The starting design is a 68-residue helical minibinder that lies against its target, a chemoreceptor zinc-binding domain-containing protein from the Bacteroidota/Chlorobiota group.

Target sequence: MVTKEAIDAALSAHAQWKKRLQDAATNGQSDFEVEIVKKDNECQFGKWLSSLSQEEKNSEDYQKIKTVHAEFHTIAGEILKLAISGQKTDAMKMLEFGGQYGVSTGKLVLALNSWKSKL

Starting design: SNNYEEVLKNLNYREQQFYDILSYMYGKIKRKRDKAKGGDKEEIAIYDKMMKIIKKMAERFLEYVESQ

The predicted pose of the binder on its target:
């Protein structure tokens, strides 16, 4: 069932990734695994999306969220890979204001708030 | 210089949402500016101005948060 509380939990959980990725790039290492981070179905929100009914999954809001959430995880995984493979400058460039991380995160934030406003 | 790393690490989730929206707007305009490269110089100048305004909004927001 789609609820405002589930949307807020997603917003809060995904807000943590900027610090995690910045720390990974700064330190050149991370406790997070690239192959898990890049998947959109390993986080709690991704599992929740998968648990929704087919009717809920047919909605335009679900389809938009599925798309932008997957894009976020792809970008997050890409940054993490750069960070732990010694490519700090490239990772930091994706994290800079207006970079690929910010674009993907802002899309997700706008889509989640749009969905929430319809509940 | 305006180093907001510590402020950025401590944003609450609503402040982070607002900052992320500004970052998205900046990135979208930058993409339009990059696609206009080699074309209309006046159009590029407008995109540059918009990017500066958005970045200034983000900096003023972080200054406000820091002052609280």
């Amino acid at each position: 069932m789609v609820t405002k509380e589930a949307i807020d939990a997603a917003l809060s959980a995904h807000a943590q990734w900027k610090k995690r990725l910045q720390d990974a790039a700064t330190n050149g290492q991370s406790d997070f695994e690239v192959e898990i981070v890049k998947k959109d179905n390993e986080c709690q929100f991704g599992k929740w999306l998968s648990s929704l009914s087919q009717e809920e999954k047919n909605s335009e809001d679900y389809q938009k969220i599925k798309t932008v959430h997957a894009e976020f995880h792809t970008i997050a995984g890409e940054i993490l890979k750069l960070a732990i493979s010694g490519q700090k400058t490239d990772a930091m460039k994706m994290l800079e204001f207006g970079g690929q991380y910010g674009v993907s995160t802002g899309k997700l934030v706008l889509a989640l708030n749009s969905w929430k406003s319809k509940l | 210089s305006n180093n907001y790393e510590e402020v950025l690490k401590n944003l609450n989730y609503r402040e982070q949402q607002f900052y992320d929206i500004l970052s998205y707007m900046y990135g979208k305009i930058k993409r339009k500016r990059d696609k206009a490269k080699g074309g209309d110089k006046e159009e590029i100048a407008i995109y540059d101005k918009m990017m500066k305004i958005i970045k200034k909004m983000a900096e003023r927001f972080l200054e406000y948060v820091e002052s609280q």

The binder's second helix makes most of the contacts. It runs from target Leu11, Ser12 and Ala15, across the target helix spanning Gly102 to Asn113, to a loop carrying Phe97 and Gly98. The binder's third helix also reaches target Phe97.

All structures here are computed, and each change's effect is inferred from a model's assessment of the interface rather than measured. Every replacement is made in the binder and compared with the working design, the best one so far.

## Trial 1: position 13

Binder Tyr13 rests against target Leu11 and Ser12. What happens with serine in place of Tyr13?

Prediction: Affinity is predicted to rise, and Ser13 enters the working design. Serine only grazes the same two residues. The contacts do not explain the gain, though the bulky ring may have fitted this spot poorly.

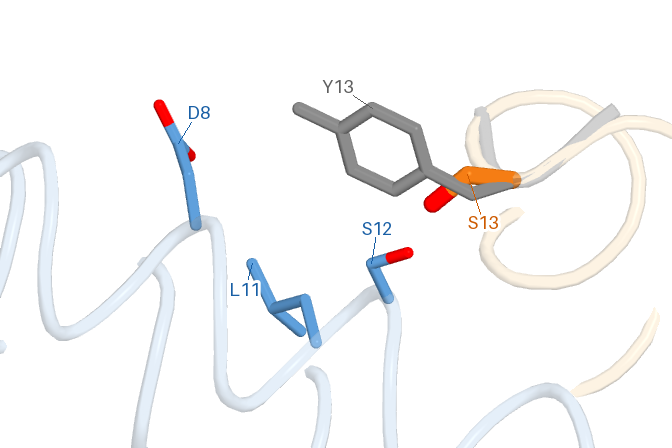
Serine in place of Tyr13 near target Asp8, Leu11 and Ser12, with the old side chain gray, the new one orange and target residues blue. Here and below, any dashes link polar atoms that lie close in one sampled model; the text follows the consensus of the predictions, so the two can differ.

## Trial 2: positions 23 and 56

Binder Ser23 touches target Phe97 and Gly102 and hydrogen-bonds to the Gly98 backbone, while binder Lys56 has no lasting contact. What follows from tryptophan in place of Ser23 and arginine in place of Lys56?

Prediction: Predicted affinity falls sharply. Trp23 spreads over target Lys18, Leu95 to Gly98, Tyr101 and Gly102, bonding instead to the Glu96 and Gly99 backbones. Arg56 stays off the target. Despite its extra contacts, tryptophan may crowd the loop, although neither replacement is tested alone.

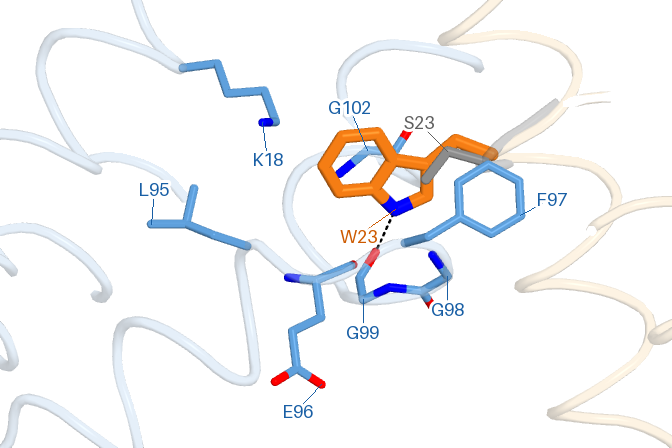
Tryptophan in place of Ser23, with target Lys18, Leu95 to Gly99 and Gly102.

## Trial 3: position 55

Binder Lys55 leans on target Phe97. How does tyrosine in place of Lys55 fare?

Prediction: Predicted affinity is essentially unchanged, so lysine stays. Tyrosine also meets Phe97, and an aromatic ring apparently offers nothing here beyond lysine's hydrocarbon stem.

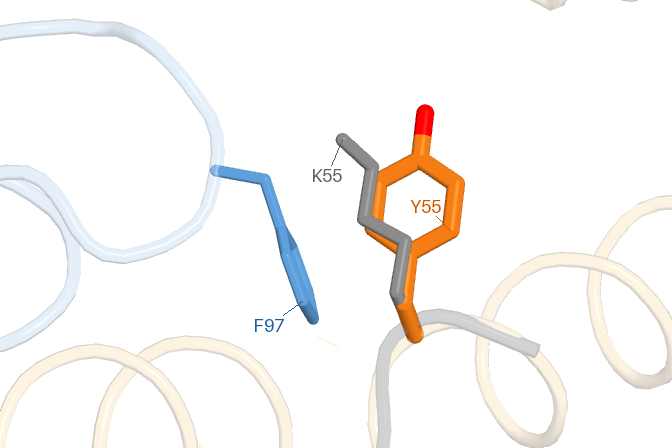
Tyrosine in place of Lys55, beside target Phe97.

## Trial 4: positions 13 and 23

Binder Ser13 brushes target Leu11 and Ser12, and Ser23 bonds to the target loop. What about threonine in place of Ser13 and valine in place of Ser23?

Prediction: The pair is predicted to destabilize the complex greatly. Thr13 grazes only target Ser12. Val23 still touches target Phe97 and Gly102 but loses the Gly98 hydrogen bond. Binder Gln16 also leaves target Ala15, and binder Gln17 loses its bond to target Asn113. Branched side chains may shift the helix, but the blame cannot be divided.

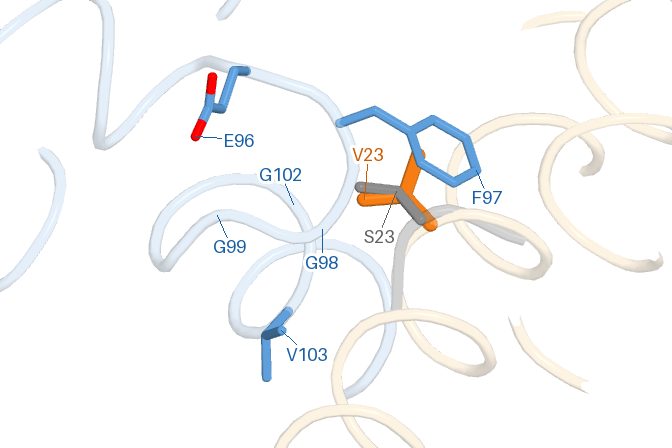
Valine in place of Ser23, with target Glu96 to Gly99, Gly102 and Val103.

## Trial 5: position 14

Binder Arg14 lies near target Lys116, another positive charge. What is the effect of alanine in place of Arg14?

Prediction: Predicted affinity holds about level, and arginine remains. Alanine removes the like-charge pairing and makes no lasting contact, which suggests that any repulsion was minor.

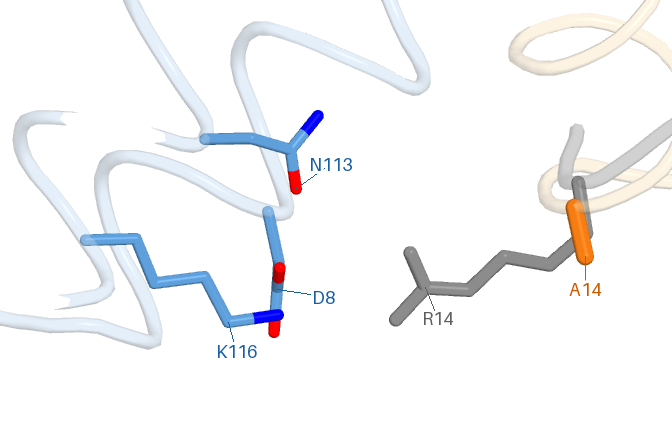
Alanine in place of Arg14, with target Asp8, Asn113 and Lys116.

## Trial 6: positions 21 and 43

Binder Ile21 sits against target Val109 and Leu110, while Glu43 has no regular partner on the target. What comes of proline in place of Ile21 and lysine in place of Glu43?

Prediction: Together they are predicted to stabilize the complex, and both join the working design. Pro21 keeps both hydrophobic contacts, and Lys43 stays off the target. Binder Lys9 now reaches target Lys19 and Gln22 and forms a salt bridge with target Asp23, while binder Arg14 moves away from target Lys116. Proline often bends helices and might reposition the first helix, but the credit belongs to the pair.

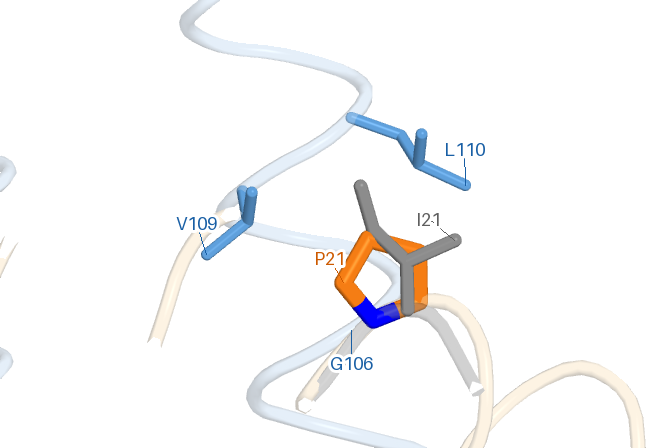
Proline in place of Ile21, with target Gly106, Val109 and Leu110.

## Trial 7: positions 9 and 23

Binder Lys9 touches target Lys19 and Gln22 and pairs with target Asp23; binder Ser23 bonds to target Gly98. What happens with aspartate in place of both Lys9 and Ser23?

Prediction: Predicted affinity drops steeply. Asp9 loses the salt bridge and only skims its other partners. The binder's new Asp23 keeps serine's contacts and pairs with target Lys18, but binder Gln16 loses a hydrogen bond to the target Ala15 backbone. Reversing the charge that faces a target aspartate plausibly contributes to the loss.

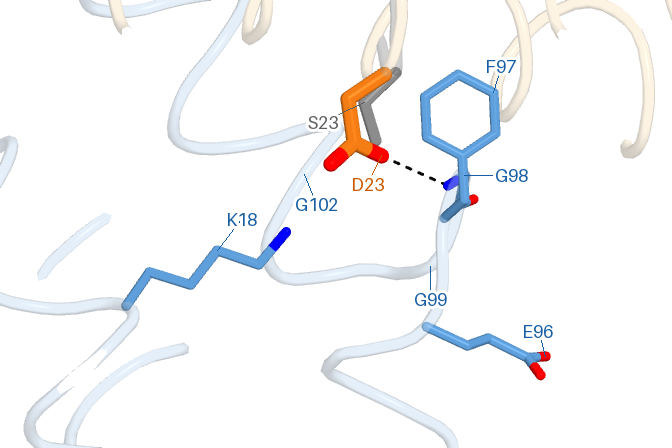
Aspartate in place of Ser23, with target Lys18, Glu96 to Gly99 and Gly102.

## Trial 8: position 16

Binder Gln16 lies on target Ala15 and hydrogen-bonds to its backbone. How does lysine in place of Gln16 compare?

Prediction: This is predicted to destabilize the complex severely. Lysine still touches Ala15, but the hydrogen bond disappears, as does binder Lys9's contact with target Lys19. A neutral amide probably suits this spot better than a positive charge near target Lys18 and Lys19.

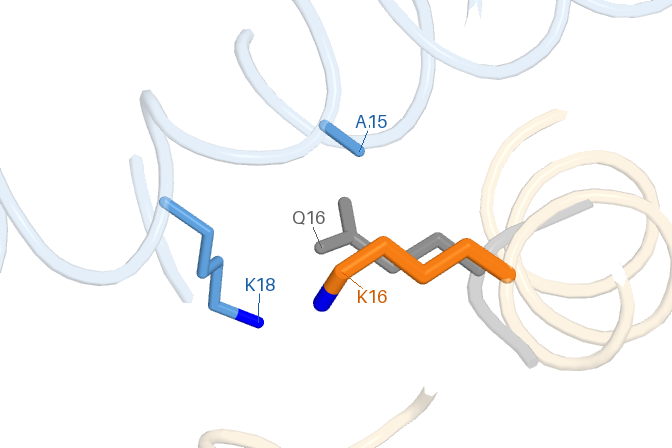
Lysine in place of Gln16, with target Ala15 and Lys18.

## Trial 9: position 26

Binder Tyr26 covers target Phe97 and Gly98. What does alanine in place of Tyr26 do?

Prediction: Predicted affinity falls. Alanine reaches Phe97 but not Gly98, so the broad ring seems useful for covering the loop.

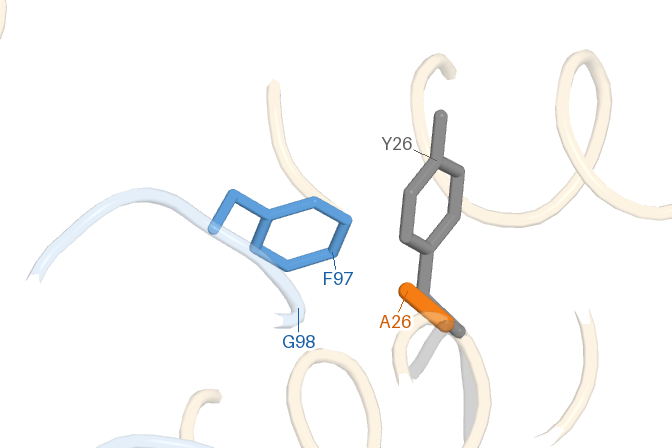
Alanine in place of Tyr26, with target Phe97 and Gly98.

## Trial 10: positions 18 and 23

Binder Phe18 makes no consistent target contact, while Ser23 meets target Phe97, Gly98 and Gly102. What about threonine in place of Phe18 and aspartate in place of Ser23?

Prediction: The combination is predicted to destabilize the complex. Thr18 stays off the target, and the aspartate retains serine's contacts. Binder Asp20 gains target Val109 while binder Leu22 loses target Phe97, suggesting a shifted helix that either replacement could cause.

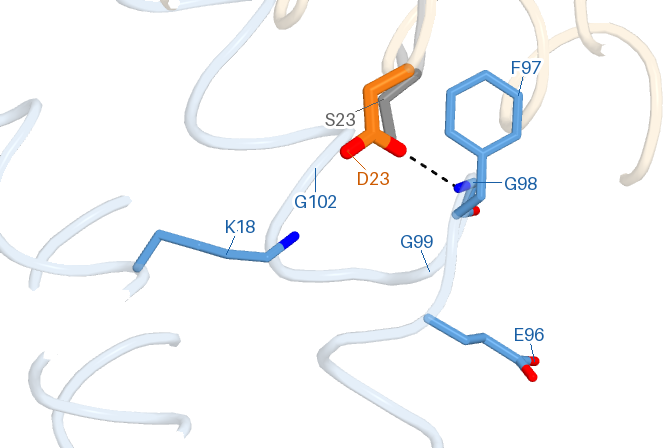
Aspartate in place of Ser23, shown with target Lys18, Glu96 to Gly99 and Gly102.

## Trial 11: position 22

Binder Leu22 nestles against target Phe97. What follows from phenylalanine in place of Leu22?

Prediction: A large fall in predicted affinity follows. The new ring touches Phe97, but binder Lys9 loses target Lys19 and Gln22, and binder Gln16 loses its backbone bond. The extra bulk may tilt the binder, loosening distant contacts.

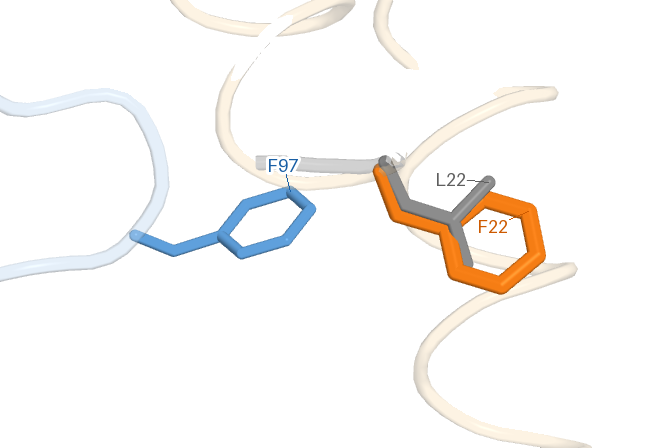
Phenylalanine in place of Leu22, beside target Phe97.

## Trial 12: positions 21 and 23

Binder Pro21 contacts target Val109 and Leu110, and Ser23 holds the Gly98 backbone. What results from isoleucine in place of Pro21 and aspartate in place of Ser23?

Prediction: Affinity is predicted to fall. Both residues keep their predecessors' contacts, and the aspartate adds a salt bridge to target Lys18. However, binder Lys9 loses target Gln22 and binder Gln16 loses its backbone bond. The added charge pair apparently does not compensate, and proline's own contribution remains unclear.

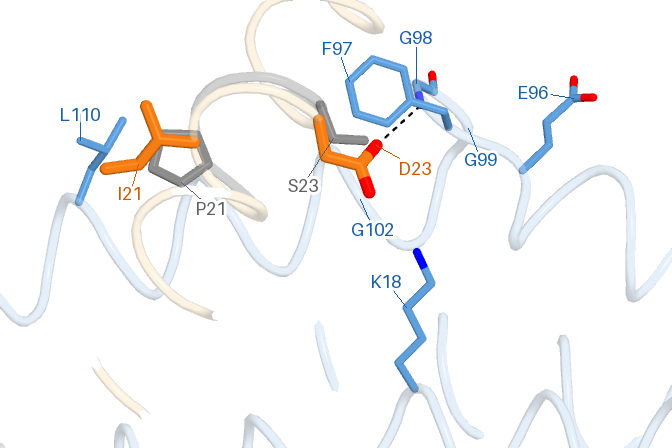
Isoleucine in place of Pro21 and aspartate in place of Ser23, with target Lys18, Glu96 to Gly99, Gly102 and Leu110.

## Trial 13: position 23

Binder Ser23 touches target Phe97 and Gly102 and bonds to Gly98. What does aspartate in place of Ser23 do alone?

Prediction: It is predicted to destabilize the complex. Local contacts survive and binder Asp20 gains target Val109, but no salt bridge forms and binder Gln16 loses its backbone bond. A larger, charged group probably sits poorly against this loop. This replacement could account for the losses in trials 10 and 12, while the steeper drop in trial 7 points to an additional cost from replacing Lys9.

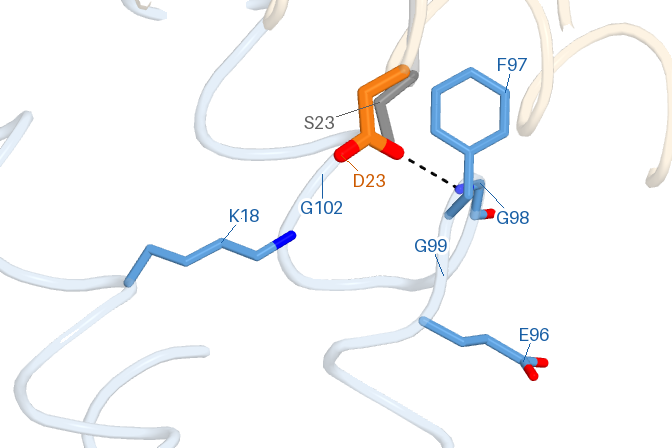
Aspartate in place of Ser23, near target Lys18, Glu96 to Gly99 and Gly102.

## Trial 14: position 13

Binder Ser13 now lightly touches target Leu11, Ser12 and Ala15. How does alanine in place of Ser13 fare?

Prediction: Predicted affinity hardly moves, and serine is kept. Alanine makes the same light contacts, though binder Lys9 loses target Gln22. Small size seems to matter more here than the hydroxyl.

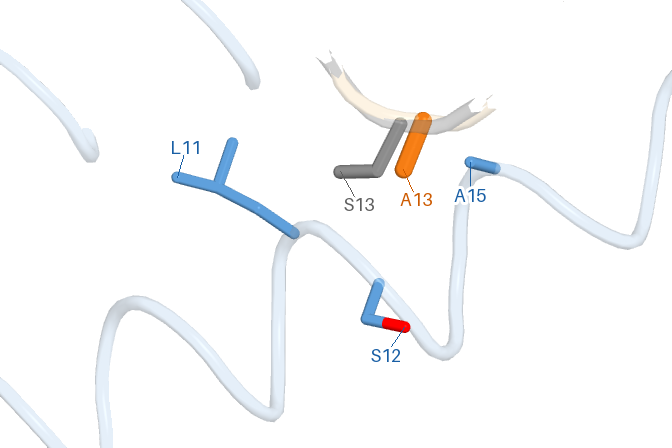
Alanine in place of Ser13, with target Leu11, Ser12 and Ala15.

## Trial 15: position 24

Binder Tyr24 lies across target Val103, Gly106, Lys107 and Leu110. What happens with valine in place of Tyr24?

Prediction: Predicted affinity falls. Valine no longer reaches Leu110. Binder Ser23 trades contact with target Phe97 for Val103, and binder Tyr26 loses target Gly98. Glycine leaves a hollow on the target helix, which a flat ring probably fills better.

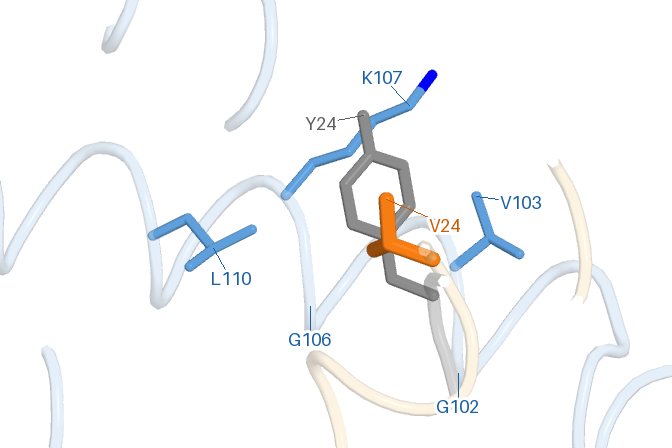
Valine in place of Tyr24, with target Gly102, Val103, Gly106, Lys107 and Leu110.

## Trial 16: positions 23 and 24

Binder Ser23 meets the target loop, and Tyr24 spans target Val103 to Leu110. What about asparagine in place of Ser23 and glutamine in place of Tyr24?

Prediction: The pair is predicted to destabilize the complex strongly. Asn23 preserves serine's contacts, but Gln24 misses target Leu110. Binder Leu22 loses target Phe97, while binder Asp20 gains target Val109. Added bulk at 23 and the missing ring at 24 may both contribute.

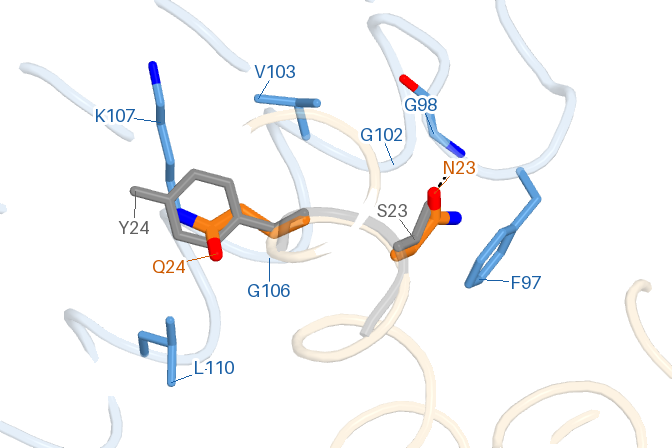
Asparagine in place of Ser23 and glutamine in place of Tyr24, with target Phe97, Gly98, Gly102, Val103, Gly106, Lys107 and Leu110.

## Trial 17: position 24

Binder Tyr24 covers target Gly106 and the surrounding Val103, Lys107 and Leu110. What comes of isoleucine in place of Tyr24?

Prediction: Predicted affinity falls a long way. The model finds no reliable placement for the binder, so contacts cannot explain why this fares worse than valine. Hydrophobicity alone seems unable to substitute for the ring.

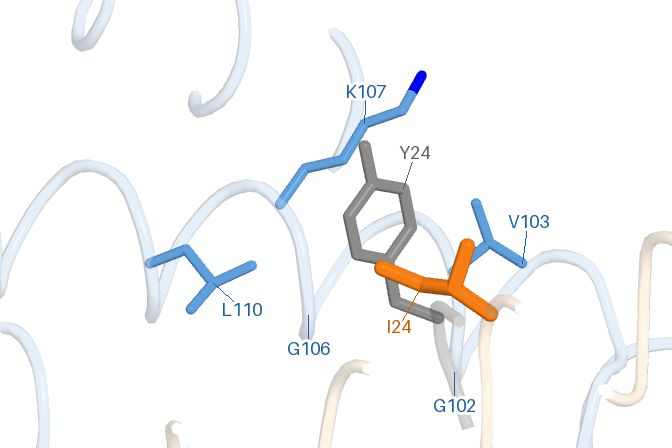
Isoleucine in place of Tyr24, with target Gly102, Val103, Gly106, Lys107 and Leu110.

## Trial 18: position 58

Binder Ala58 touches target Phe97. What is the effect of glycine in place of Ala58?

Prediction: Predicted affinity stays much the same, and alanine is retained. The contact disappears, suggesting that this methyl group contributes little.

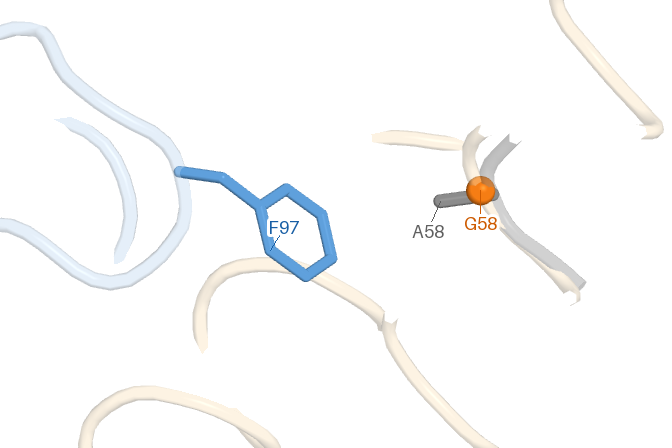
Glycine in place of Ala58, near target Phe97.

## Trial 19: position 54

Binder Ile54 also borders target Phe97. How does valine in place of Ile54 compare?

Prediction: There is no clear change in predicted affinity, so isoleucine stays. Valine still reaches Phe97, and the shorter side chain appears sufficient.

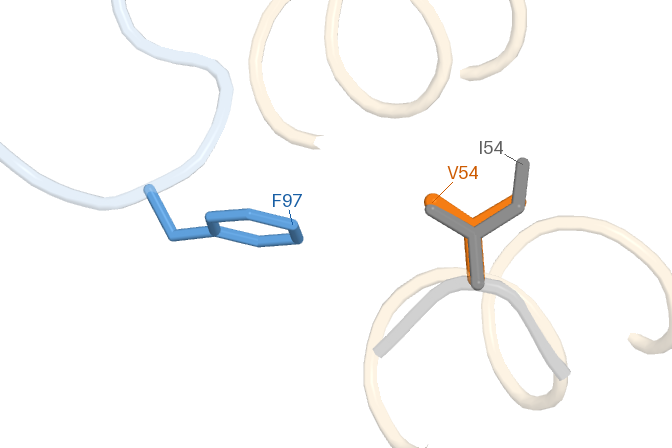
Valine in place of Ile54, beside target Phe97.

## The final design

The best design comes from trial 6 and carries serine in place of Tyr13, proline in place of Ile21 and lysine in place of Glu43. Its interface is modelled with confidence, and its predicted affinity exceeds that of the starting design.

Final design: SNNYEEVLKNLNSREQQFYDPLSYMYGKIKRKRDKAKGGDKEKIAIYDKMMKIIKKMAERFLEYVESQ

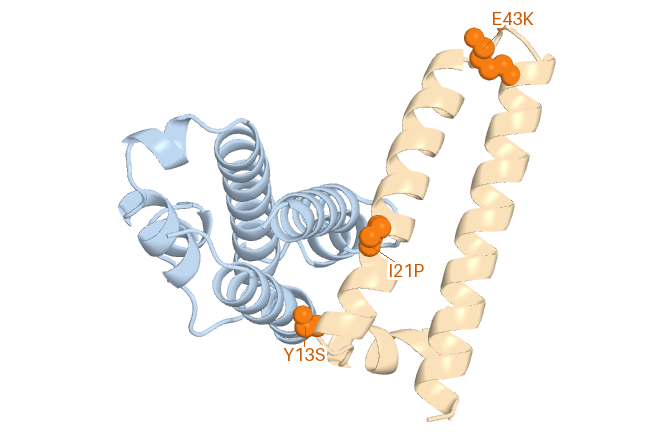
The whole final complex, with the target pale blue, the binder pale orange and side chains that differ from the start as orange spheres.

## What this target wants

The predictions favor a binder whose second helix carries the interface. They favor a small serine at 23 bonding to the target Gly98 backbone, tyrosine at 24 spanning target Val103 to Leu110, and leucine at 22 and tyrosine at 26 against target Phe97. Further along, they favor glutamine at 16 bonding to the target Ala15 backbone, serine or alanine at 13, and probably lysine at 9 facing target Asp23. Binder Gln17, Tyr19 and Asp20 also make contacts but are untested, and Pro21 and Lys43 are supported only as a pair.

Binder positions 14, 54, 55 and 58 tolerate the replacements tried. The predictions argue against larger or charged residues at 23, losing the rings at 24 or 26, phenylalanine at 22, lysine at 16, tyrosine at 13 and probably an acid at 9. Extra contacts or a new salt bridge do not by themselves raise predicted affinity.